Nanobody variants against a class I cytochrome c

The target is a class I cytochrome c from Pseudomonadota: MTKGHRALLAAAAAAMLSLPGLAQAGCASGDFTAAQAATGQTLYDANCAACHMTNLSGGSGPALGGAKFKSYLEFTKITGAQLLAFIKSQMPYQAPGSLKSAEYDAIFAHILQQNGYPSGSTKLDAETASCIKMLPYPGKS

The starting nanobody, numbered sequentially like the target: QLQLVESGGGLVQAGGSMRLSCAASRNIFGWEVGWHRQAPGKQRELVAKILLERIEYADSVKGRFTISRDNTKNTVYLQMNSLKVEDTAVYYCAAILYGNGKEYWGQGTQVTVSS

All structures and binding outcomes here are computed predictions, not measurements.

With the starting nanobody as the template, what does the replacement L51I in CDR2 do? The mutant ranks about the same. Leucine rests against target F75, whereas isoleucine only grazes F75 and T76. Binder Y98 gains a contact with target P62, which may compensate. The template keeps L51.

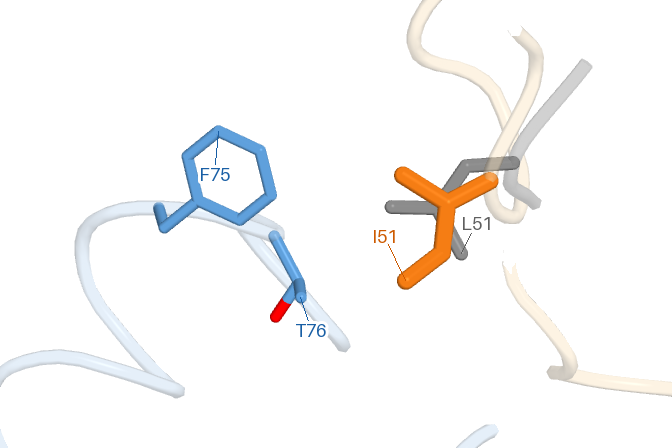
L51I near target F75 and T76, with the old side chain gray, the new one orange and target residues blue. Throughout, dashed lines are the polar contacts of just the one model drawn; the text counts only contacts that most of the models share.

How does F29I in CDR1 fare? It is predicted to weaken binding greatly. Binder F29 lies against the target's helical A85 and F86, and its backbone hydrogen-bonds to Q90. The mutant cannot be placed reliably, perhaps because a smaller, branched side chain cannot cover the same surface.

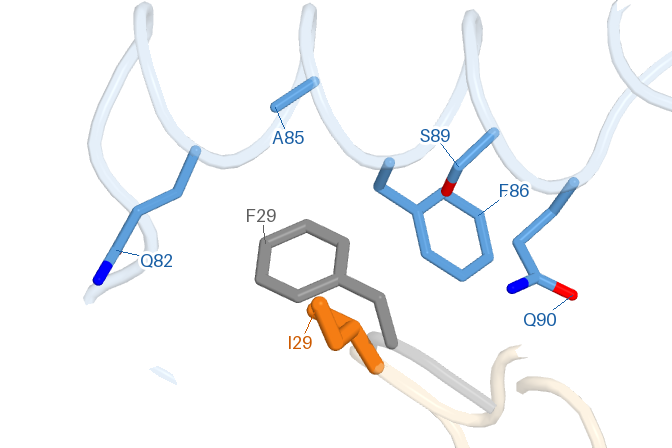
F29I beside target A85, F86 and Q90.

What happens when F29H, G30N and R54K come together? Predicted affinity is far lower, and no dependable pose emerges. Histidine makes position 29 more polar, asparagine adds bulk where glycine skims target F86, and lysine replaces an arginine that hydrogen-bonds to the backbone of target F75. Any of them could be responsible.

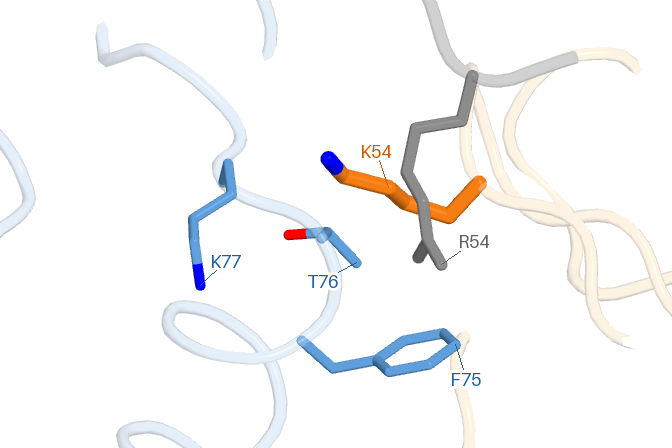
R54K beside target F75, T76 and K77.

Where does a mutant with R26L, F29Y and E53L rank? Far worse than the template, with its placement uncertain. Leucine side chains cannot make the hydrogen bonds from binder R26 to target Q90 or from binder E53 to target Q82, and tyrosine adds a hydroxyl to a nonpolar contact. These effects cannot be separated.

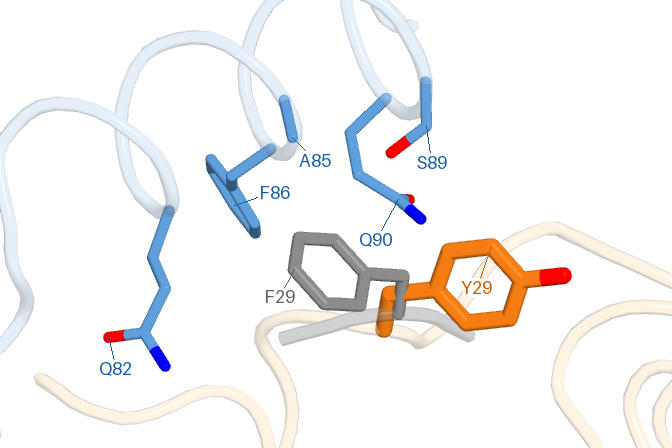
F29Y, laid onto the template's pose, near target A85, F86 and Q90.

What about G30D, R54E and Y104F? Together they are predicted to diminish binding sharply. In the template, G30 and Y104 only brush target F86 and Y93, respectively. The new negative charges may be poorly accommodated near target F86 and F75, but there is no trustworthy pose to confirm this.

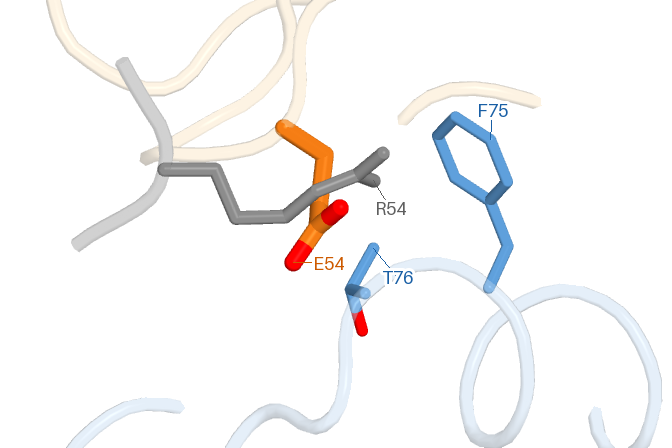
R54E beside target F75 and T76.

Does E53H alone change anything? The mutant ranks worse. Binder E53 hydrogen-bonds to target Q82, while the histidine version has no clear binding mode. Whether the cost comes from losing that bond or from introducing the ring remains open.

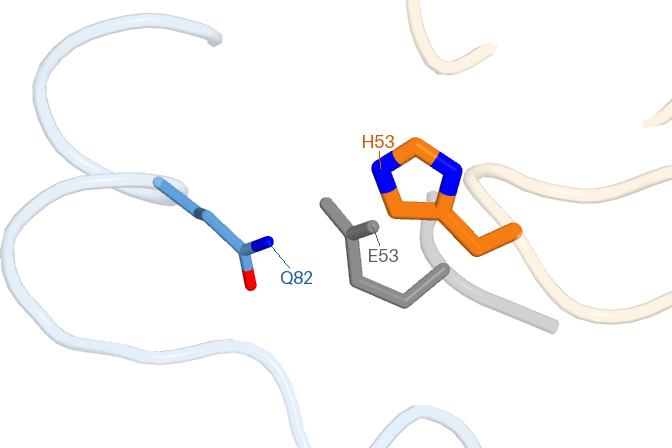
E53H beside target Q82.

How do G30F, E53N and R54V perform as a set? Predicted affinity is much lower, and the complex is unresolved. The replacements alter the hydrogen-bonding partners of target Q82 and F75 and put a ring where glycine sits close to target F86. Crowding there is plausible, though unproven.

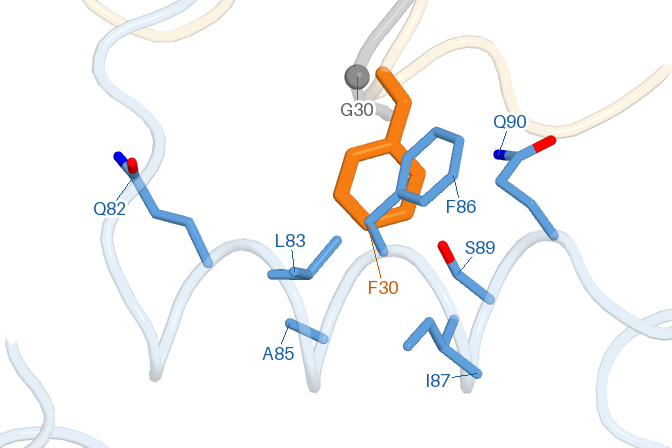
G30F, laid onto the template's pose, near target F86, I87 and Q90.

What follows from shortening a CDR2 side chain with L52V? The replacement is predicted to weaken binding, so the starting nanobody remains the template. Binder L52 nestles against target I78. Valine may be too short to reach it, although the mutant's contacts cannot be assigned with confidence.

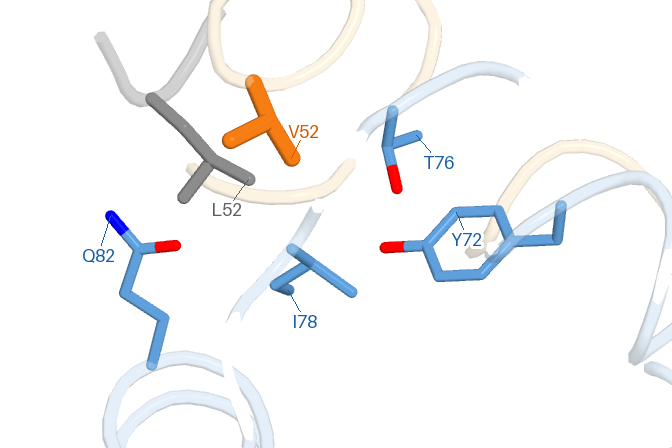
L52V near target T76 and I78.

What is the effect of N100W in CDR3? It is predicted to strengthen binding. Asparagine makes no lasting contact, whereas tryptophan lies against target loop residues G61, P62, M91 and Y93. Its broad ring probably buries surface that was previously unused. This mutant becomes the template.

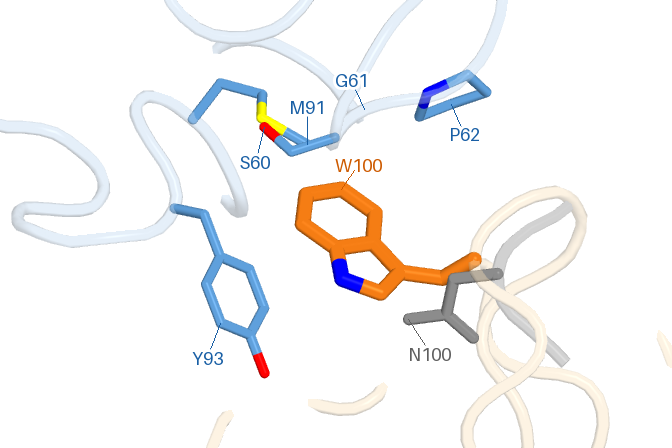
N100W among target S60, G61, P62, M91 and Y93.

How does this template respond to R26L, L52G and Y98V? The mutant ranks far worse and is set aside. In the template, R26 hydrogen-bonds to target Q90 and leans on Y93, L52 meets target I78, and Y98 meets target Y72 and F75. Shrinking all three probably removes support across the interface, but no reliable pose shows which loss matters most.

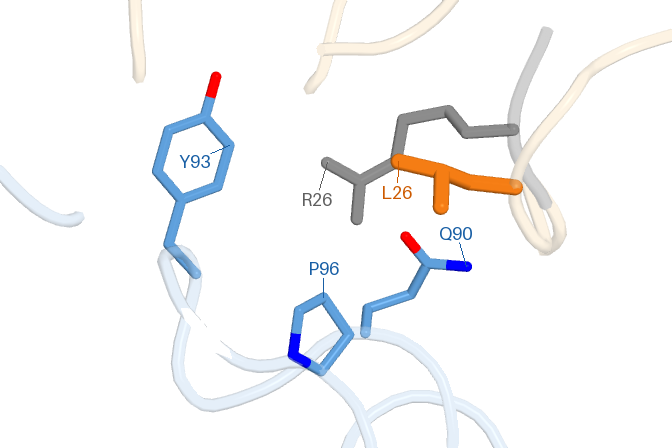
R26L near target Q90, Y93 and P96.

What does R54V do by itself? It is predicted to boost binding greatly, and it joins the template. Valine trades arginine's hydrogen bond to the backbone of target F75 for packing against that residue. Binder W31, L51 and L97 gain packing with target Q90, T76 and Y93, respectively, while binder E53 loses its bond to target Q82. A compact nonpolar residue may let the whole interface settle closer. The earlier setback involving R54V therefore probably reflects G30F or E53N, although that template also lacks W100.

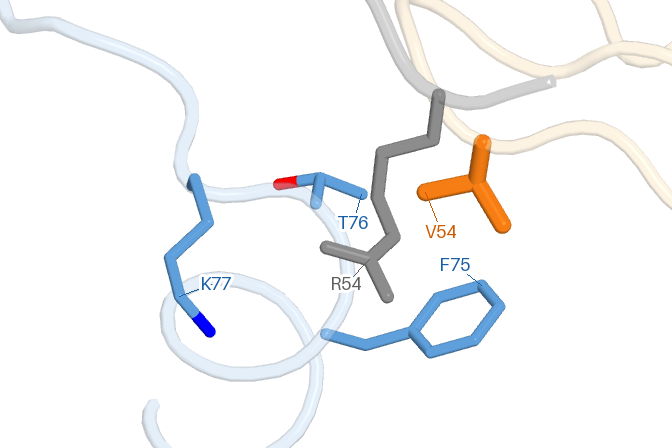
R54V beside target F75, T76 and K77.

What comes of combining I28P, L51W and L52F? Predicted affinity is far lower, and the template stands. Both aromatic residues keep the leucines' contacts, with W51 adding target Y72 and F52 adding target F86. Position 28 only grazes target Q90 before and after. The contacts do not explain the drop; proline might strain CDR1, or the rings might fit awkwardly.

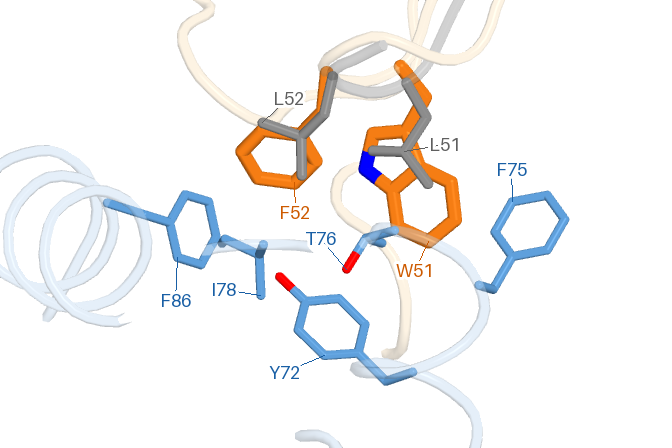
L51W and L52F near target Y72, F75, T76, I78 and F86.

How does a mutant carrying E53S, E56A and G101K compare? It ranks better and becomes the template. None of the old residues holds a steady contact, and of the new ones only S53 even brushes the target, at T76. Binder W100 also loses a contact with target H52. Contacts thus offer little explanation. A more positive net charge might help, but no single replacement can be credited.

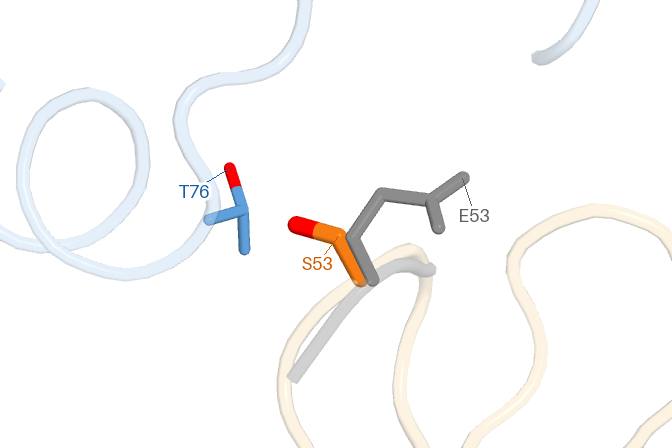
E53S beside target T76.

What does W100P do to this template? It is predicted to diminish binding severely and is not kept. Binder W100 now spans target C51, S60, G61, P62, M91 and Y93, while the proline mutant has no convincing placement. Proline offers much less surface and may also distort CDR3.

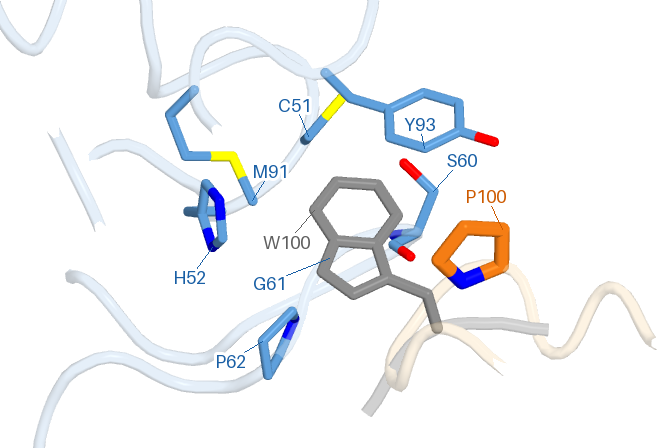
W100P near target C51, P62, M91 and Y93.

And what of W100M? It ranks worse than the template. Of tryptophan's partners, methionine retains only target Y93. This suggests that the site rewards a wide, flat ring more than hydrophobicity alone.

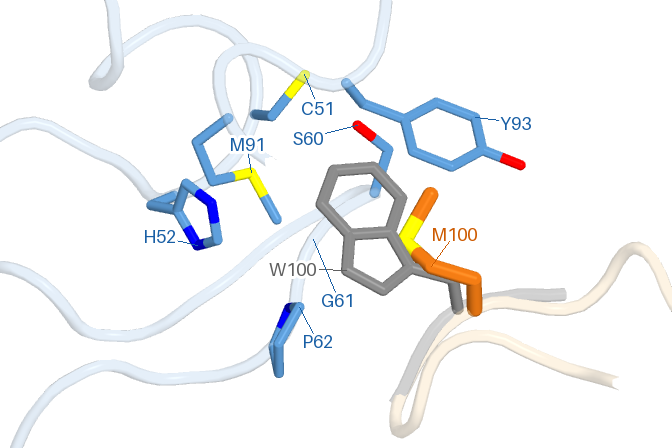
W100M near target C51, P62, M91 and Y93.

The best design overall carries E53S, R54V, E56A, N100W and G101K, and ranks far better than the start: QLQLVESGGGLVQAGGSMRLSCAASRNIFGWEVGWHRQAPGKQRELVAKILLSVIAYADSVKGRFTISRDNTKNTVYLQMNSLKVEDTAVYYCAAILYGWKKEYWGQGTQVTVSS

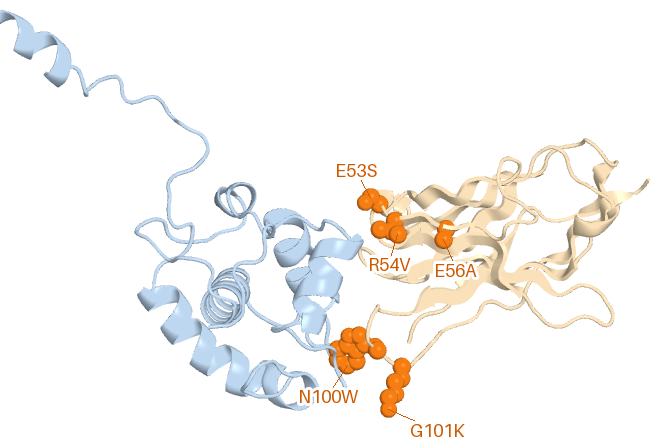
The final complex, with the target pale blue, the binder pale orange and side chains that differ from the start as orange spheres.

Against this target, the predictions favor broad nonpolar packing alongside a polar anchor at target Q90, which hydrogen-bonds with binder R26 and W31 and the backbones of N27 and F29. They favor phenylalanine at binder position 29 against target A85 and F86, and tryptophan at 100 across the loops bearing target P62 and Y93. In CDR2, the modest aliphatic residues L51, L52 and V54 suit target F75, T76 and I78, with isoleucine tolerated at 51. Binder L97 covers target F86 and Y93, and binder Y98 meets target Y72.

The predictions disfavor isoleucine at 29, valine at 52, histidine at 53, and proline or methionine at 100, and they prefer valine to arginine at 54. Keeping G30, avoiding large rings at 51 and 52, and shedding negative charge in CDR2 also look favorable, though that evidence comes only from combined replacements.